Designing a small binder for a DUF1883 protein

A tyrosine on an exposed strand marks this site on a DUF1883 domain-containing protein from Bacteroidota. An 84-residue minibinder pairs its third strand with that strand. All structures and binding effects here are computed, and nothing has been measured.

Target sequence: MKFLYKQFQGKKKQIVEVELDRTTRVKFLTAPDFKAYRDHRTHKYYGGTFDRSPVRFVLPFDAVWTVVVEKGSFREPLDVQASCKLLPPDREVLSTVAIDAPPHLREPQGDDRREAQTAYAGEGSPEDEGTN

Starting binder: QNLFREGERDIRRALRRARRLDERDAARVEPLAKAALAGRPDVVHVDVEYDRDEDHLEVRIAFPDDDGTNPVYVTWVLPPAPLQ

Folding the sequences together gives this model.
């Protein structure tokens, strides 16, 4: 499976904002977990499958964070265009809930539609393309 | 924070000979994952699902929102045993 990725030095409460042109899986991983992800080992990630753009993830703690945008799945590859940027903290922004989140954590669809309308691309285009 | 390390060992032992996974493995692992985290007051939800496209299990663990602003959950990915 192919994927796009970019790394940030992130601080708790900063916001990673991801633009997507397709429904796909987006993973937010610390550096050790990204290495394990690439190596097909046990790893942890935040995020999930998103059918909307932009996707926002409020960082839960300080770390080097890697954003991964999977280009579909192994069985159904998908050409995905994506970009991301790191935004300052904003208490009015909530993390976007993935469509495959645990059922009792799923939010109603309309509550977090307030966002920057700029389709900001190119802030940090994905640095490399990997294969998982 | 390796809060799940002991549980991971038990789960891997339960999956020791599975070269491919399926939904039955998720059903078998879910109670092990819940038991491993049962002593954690900060864990409010645990489930296990099989991802057919990637052939792995996903253990999803939810925590209380830190200050009421974000739901927090993490997904542990458990791939099948490597071939011998």
């Amino acid at each position: 499976m192919k994927f796009l990725y970019k790394q940030f030095q992130g601080k708790k409460k900063q916001i990673v904002e991801v633009e997507l042109d397709r429904t796909t899986r987006v993973k937010f991983l610390t550096a050790p977990d990204f290495k394990a992800y690439r190596d097909h080992r046990t790893h942890k990630y935040y995020g999930g499958t998103f059918d909307r753009s932009p996707v926002r993830f409020v960082l839960p703690f300080d770390a080097v964070w890697t954003v991964v945008v999977e280009k579909g799945s192994f069985r159904e590859p998908l050409d995905v265009q994506a970009s991301c940027k790191l935004l300052p903290p904003d208490r009015e922004v909530l993390s976007t809930v993935a469509i495959d989140a645990p059922p009792h954590l799923r939010e109603p669809q309309g509550d977090d539609r307030r966002e920057a309308q700029t389709a900001y691309a190119g802030e940090g285009s994905p640095e490399d393309e990997g294969t998982n | 924070q390796n809060l799940f390390r002991e549980g991971e060992r038990d789960i891997r032992r339960a999956l020791r000979r599975a070269r491919r996974l399926d939904e039955r493995d998720a059903a078998r692992v879910e109670p092990l994952a819940k038991a491993a985290l049962a002593g954690r007051p900060d864990v409010v939800h645990v489930d296990v699902e099989y991802d057919r496209d990637e052939d792995h299990l996903e253990v999803r663990i939810a925590f209380p929102d830190d200050d009421g602003t974000n739901p927090v959950y993490v997904t542990w990915v458990l791939p099948p045993a490597p071939l011998q």

Each mutant is built on and compared with the working design, the best so far. Substitutions are always in the binder.

Q: W76, in strand 3, rests against the target's T42 and K44. What does W to H at position 76 do?

A: Predicted affinity falls sharply. Histidine hydrogen-bonds to T42 but loses the packing, and the binder shifts. The smaller, more polar ring probably covers too little surface.

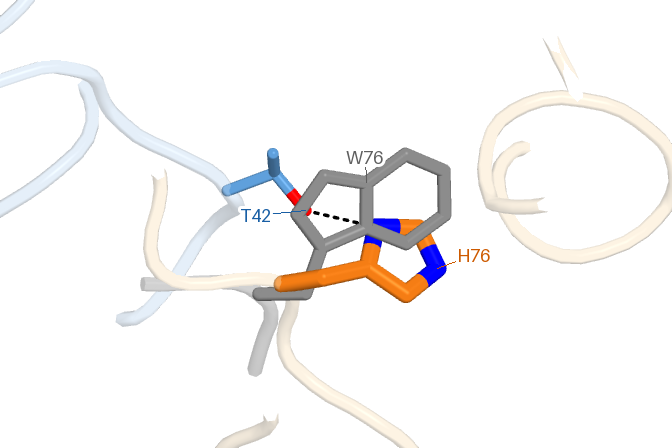
W to H at position 76 near target T42, with old side chains gray, new ones orange and target residues blue. Here and below, any dashes link polar atoms that lie close in one sampled model; the text goes by what most predictions agree on, which may be fewer bonds.

Q: P79, just past strand 3, touches the target's R41 and T42. What about P to T at position 79?

A: Predicted affinity holds about level, and proline stays. Threonine still touches R41, suggesting the ring is dispensable.

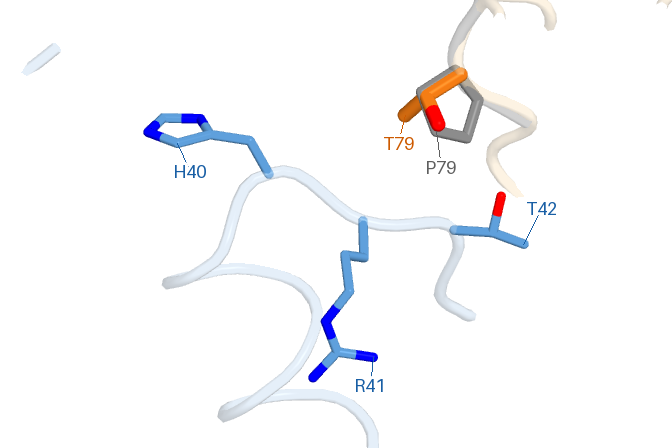
P to T at position 79, with target H40, R41 and T42.

Q: R60, in strand 2, hydrogen-bonds to the target's D100 backbone, near the like-charged R106. What follows from R to F at position 60?

A: The modelled interaction gets weaker. Phenylalanine lies against target P102 but cannot make the hydrogen bond, and binder E58 loses its links to target R25 and Y45. Those losses may outweigh the relief from repulsion.

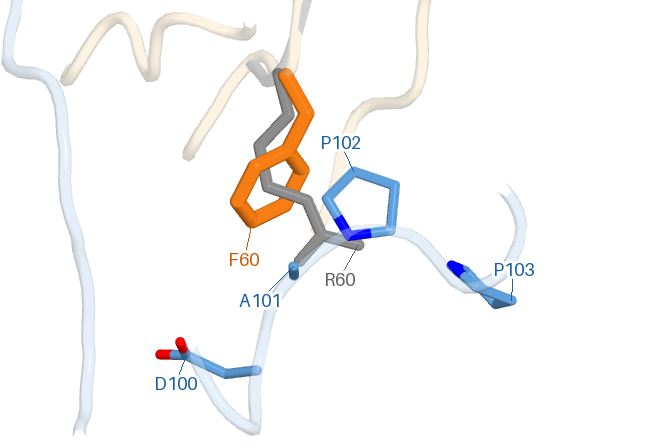
R to F at position 60, with target D100 through P103.

Q: What if loop residues change together: R to Q at position 52, D to N at 53, E to T at 54 and V to Y at 72? Only D53 has a steady contact, with target S73.

A: The modelled interaction gets much weaker. The binder shifts, with Y72 meeting target K44 and Y46, while binder D51 loses its salt bridge to target R25. No single substitution can be blamed.

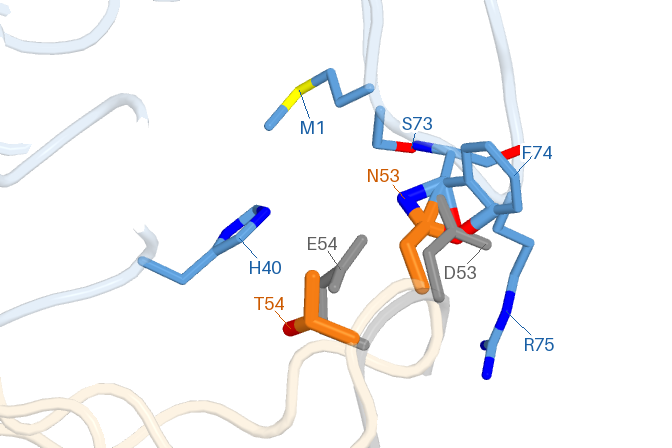
D to N at position 53 and E to T at 54, with target H40, S73, F74 and R75.

Q: How does W to F at position 76 fare, where tryptophan lies against target T42 and K44?

A: Predicted affinity falls, though less than with histidine. Phenylalanine keeps both contacts. Together, the two results suggest this spot favors a broad, largely nonpolar ring.

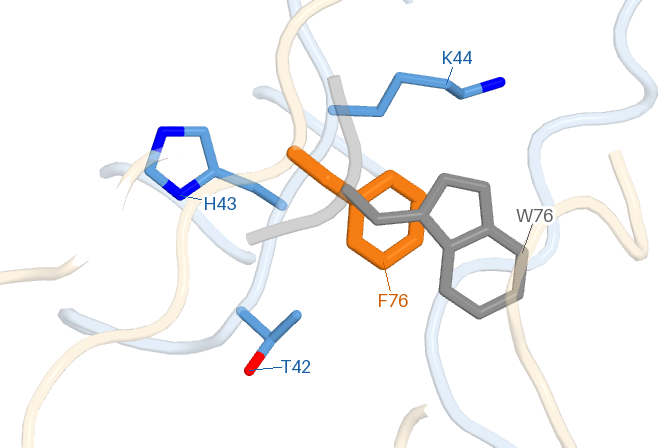
W to F at position 76, with target T42, H43 and K44.

Q: V74, in strand 3, sits against the target's K44 and Y46. What comes of V to F at position 74?

A: There is a steep drop in predicted affinity. Phenylalanine touches only K44 and the binder moves, probably because the ring is too bulky here.

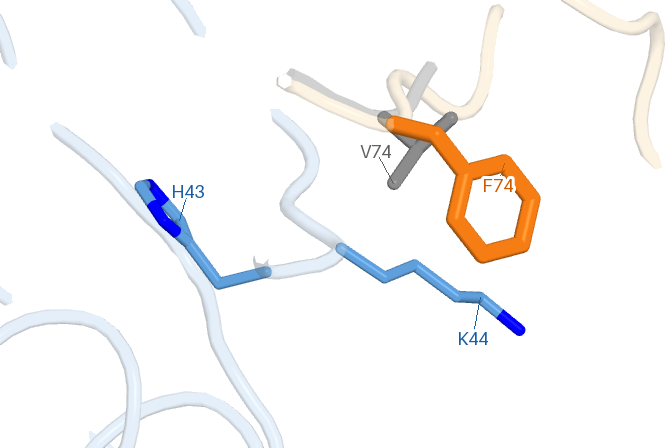
V to F at position 74, with target H43 and K44.

Q: T75, in strand 3, packs against the target's Y45 and pairs with its backbone. What does T to D at position 75 bring?

A: The modelled interaction gets far weaker. The binder docks differently, with aspartate forming a salt bridge to target K27 and pairing with H43 instead. The charge may pull the strand out of register.

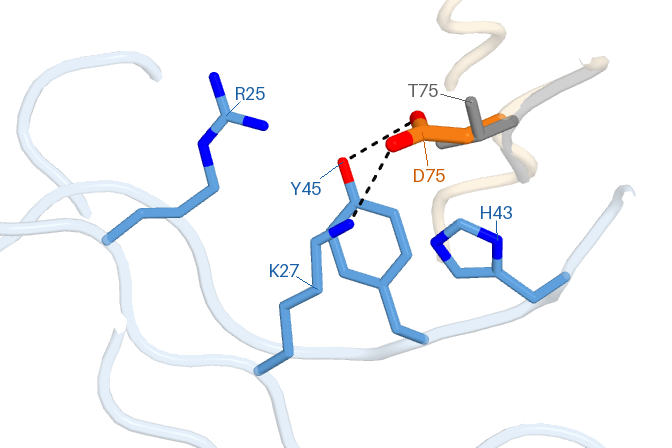
T to D at position 75, with target K27, H43 and Y45.

Q: What about H to I at position 45, D to M at 51, R to A at 60 and P to R at 71? The old residues meet, respectively, the target's P102 and H104, R25, D100, and L105.

A: Predicted affinity falls heavily. The binder cannot be placed reliably, so its new contacts are unknown. Disturbing several anchors at once is a plausible cause.

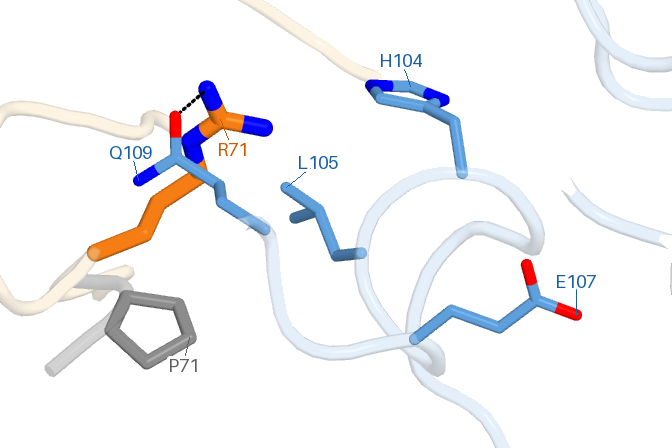
P to R at position 71, with target H104, L105, E107 and Q109.

Q: V77, in strand 3, pairs with the target's H43 backbone and touches H43 and Y45. How does V to L at position 77 compare?

A: The modelled interaction becomes much weaker. The binder shifts, leaving leucine against target H40 without the backbone bond. Valine's compact, strand-favoring shape probably fits better.

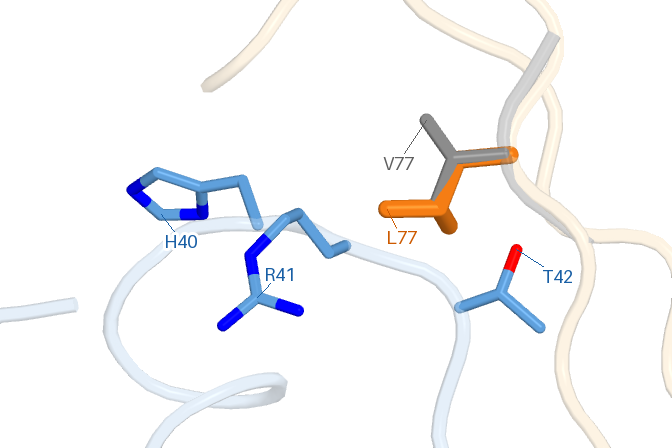
V to L at position 77, with target H40, R41 and T42.

Q: F4, in helix 1, makes no lasting contact with the target. What happens with F to L at position 4?

A: Predicted affinity rises, and this mutant becomes the working design. Leucine makes no lasting contact either, so the contacts leave the gain unexplained.

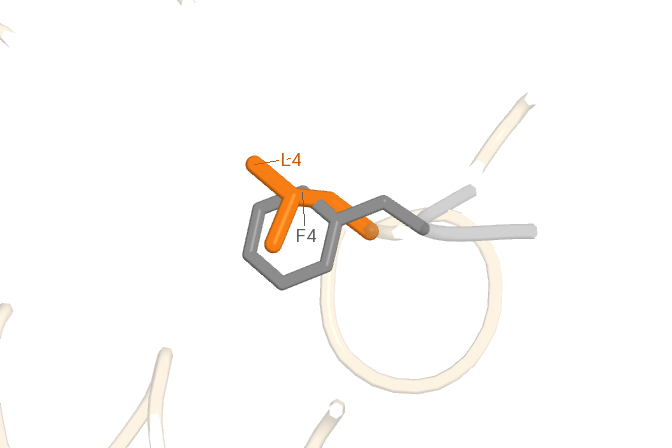
F to L at position 4, with no target residue close enough to draw.

Q: What of D to Y at position 51, E to Y at 58, R to Y at 60 and L to V at 78? Among these strand residues, D51 and E58 form salt bridges with target R25, R60 bonds to target D100, and L78 grazes target T42.

A: Predicted affinity falls a long way. The binder shifts, and of the new tyrosines only Y58 packs steadily, against target Y45. Losing both acidic partners of R25 may contribute.

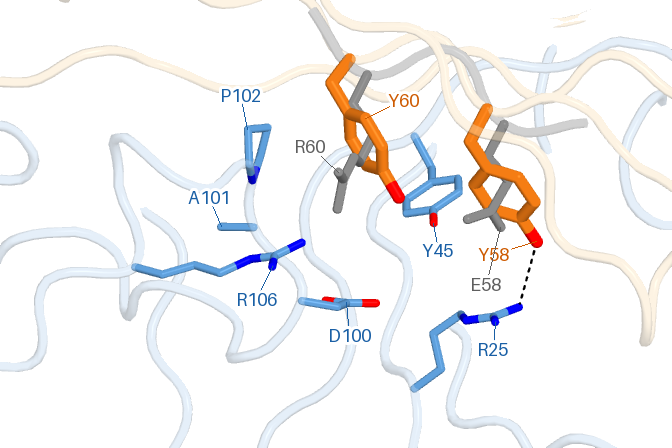
E to Y at position 58 and R to Y at 60, with target R25, Y45, D100 and P102.

Q: What happens with E to D at position 8, D to A at 10 and L to A at 21, all in helix 1, plus P to A at loop position 82? None steadily touches the target in the working design.

A: The modelled interaction gets stronger, and all four are carried forward. D8 forms a salt bridge with target K44, while binder L4 reaches target F61 and binder W76 adds target H43. The alanines make no steady contact. The charge pair may help, but its share is not isolated.

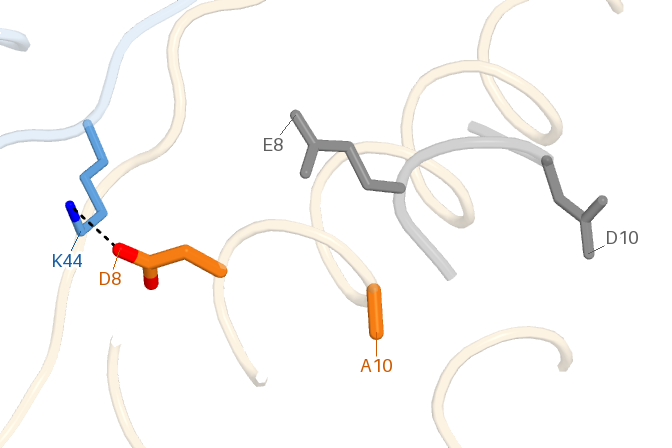
E to D at position 8 and D to A at 10, with target K44.

Q: What does T to N at position 75 do to the packing and backbone pairing with target Y45?

A: Predicted affinity is essentially unchanged, so threonine stays. Asparagine keeps both and adds hydrogen bonds to the target's Y45 and G47 backbone. Unlike aspartate it is neutral, which may preserve the register.

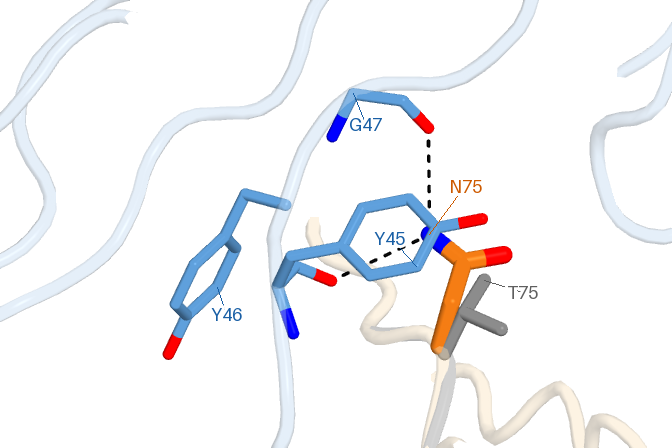
T to N at position 75, with target Y45, Y46 and G47.

Q: What about E to R at position 54, Y to F at 73, T to K at 75 and P to K at 79? E54 only brushes the target. Y73 bonds to its A98 backbone and touches A101, P102 and L105, T75 pairs with its Y45, and P79 meets its R41 and T42.

A: The modelled interaction gets far weaker, despite new salt bridges to target E70 and D100. F73 keeps the packing but loses the hydrogen bond, and R54 sits beside the like-charged target R25. Either could contribute.

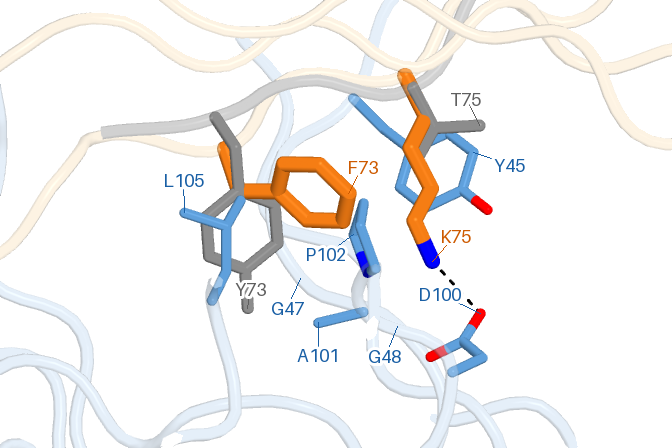
Y to F at position 73 and T to K at 75, with target Y45, D100, P102 and L105.

Q: What results from D to E at position 8, P to R at 71, T to V at 75 and W to F at 76? The old residues contact, respectively, the target's K44, L105, Y45, and T42 through K44.

A: Predicted affinity falls steeply. The binder docks differently: E8 misses K44, and V75 pairs with target H43. Phenylalanine at 76 was unfavorable alone, but need not explain the whole loss.

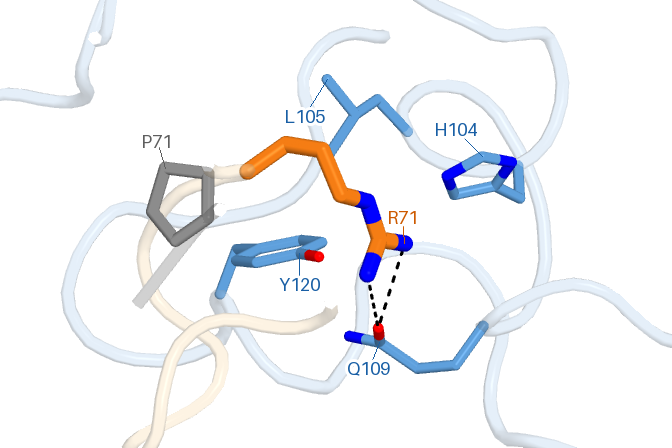
P to R at position 71, with target H104, L105, Q109 and Y120.

Q: And P to A at position 79, where proline touches target R41 and T42?

A: The modelled interaction is about as strong as before, and proline is retained. Alanine touches R41, and its backbone hydrogen-bonds to T42, perhaps offsetting the lost packing.

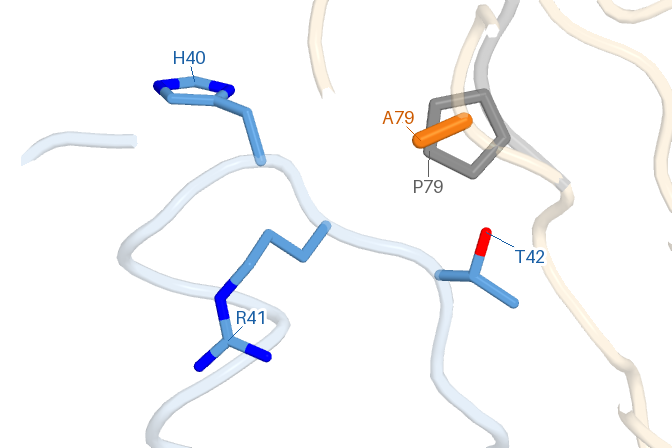
P to A at position 79, with target H40, R41 and T42.

The best design overall carries L4, D8, A10, A21 and A82. Its predicted affinity is higher than the starting binder's, and its interface is confidently modelled.

Final binder: QNLLREGDRAIRRALRRARRADERDAARVEPLAKAALAGRPDVVHVDVEYDRDEDHLEVRIAFPDDDGTNPVYVTWVLPPAALQ

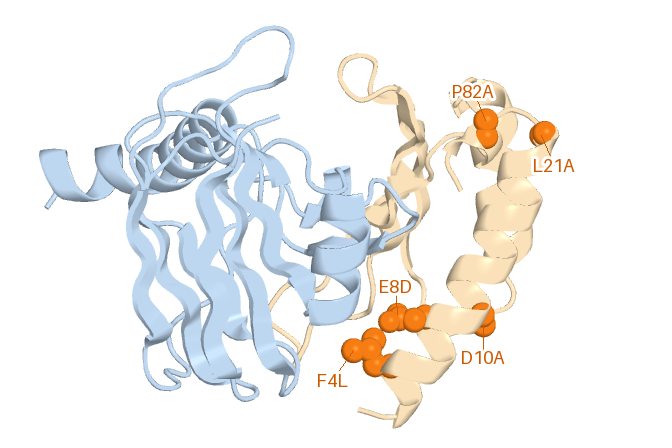
The final complex, with the target pale blue, the binder pale orange and side chains that differ from the start as orange spheres.

The predictions favor a binder whose third strand pairs in register with the target's H43 and Y45. That means compact valines at binder positions 74 and 77, a neutral polar threonine or asparagine at 75, and tryptophan at 76 across target T42 through K44. Position 79 tolerates threonine or alanine.

Around this strand, the favored design sets Y73 against target A101, P102 and L105, keeps R60 bonded to the target's D100 backbone, and offers the aspartates D8 and D51 to target K44 and R25. Support for Y73 and these acids comes only from combined substitutions. Leucine is preferred to phenylalanine at position 4.

The predictions argue against more bulk at 74 or 77, smaller rings at 76, aspartate at 75, phenylalanine at 60, and replacing several established contacts at once.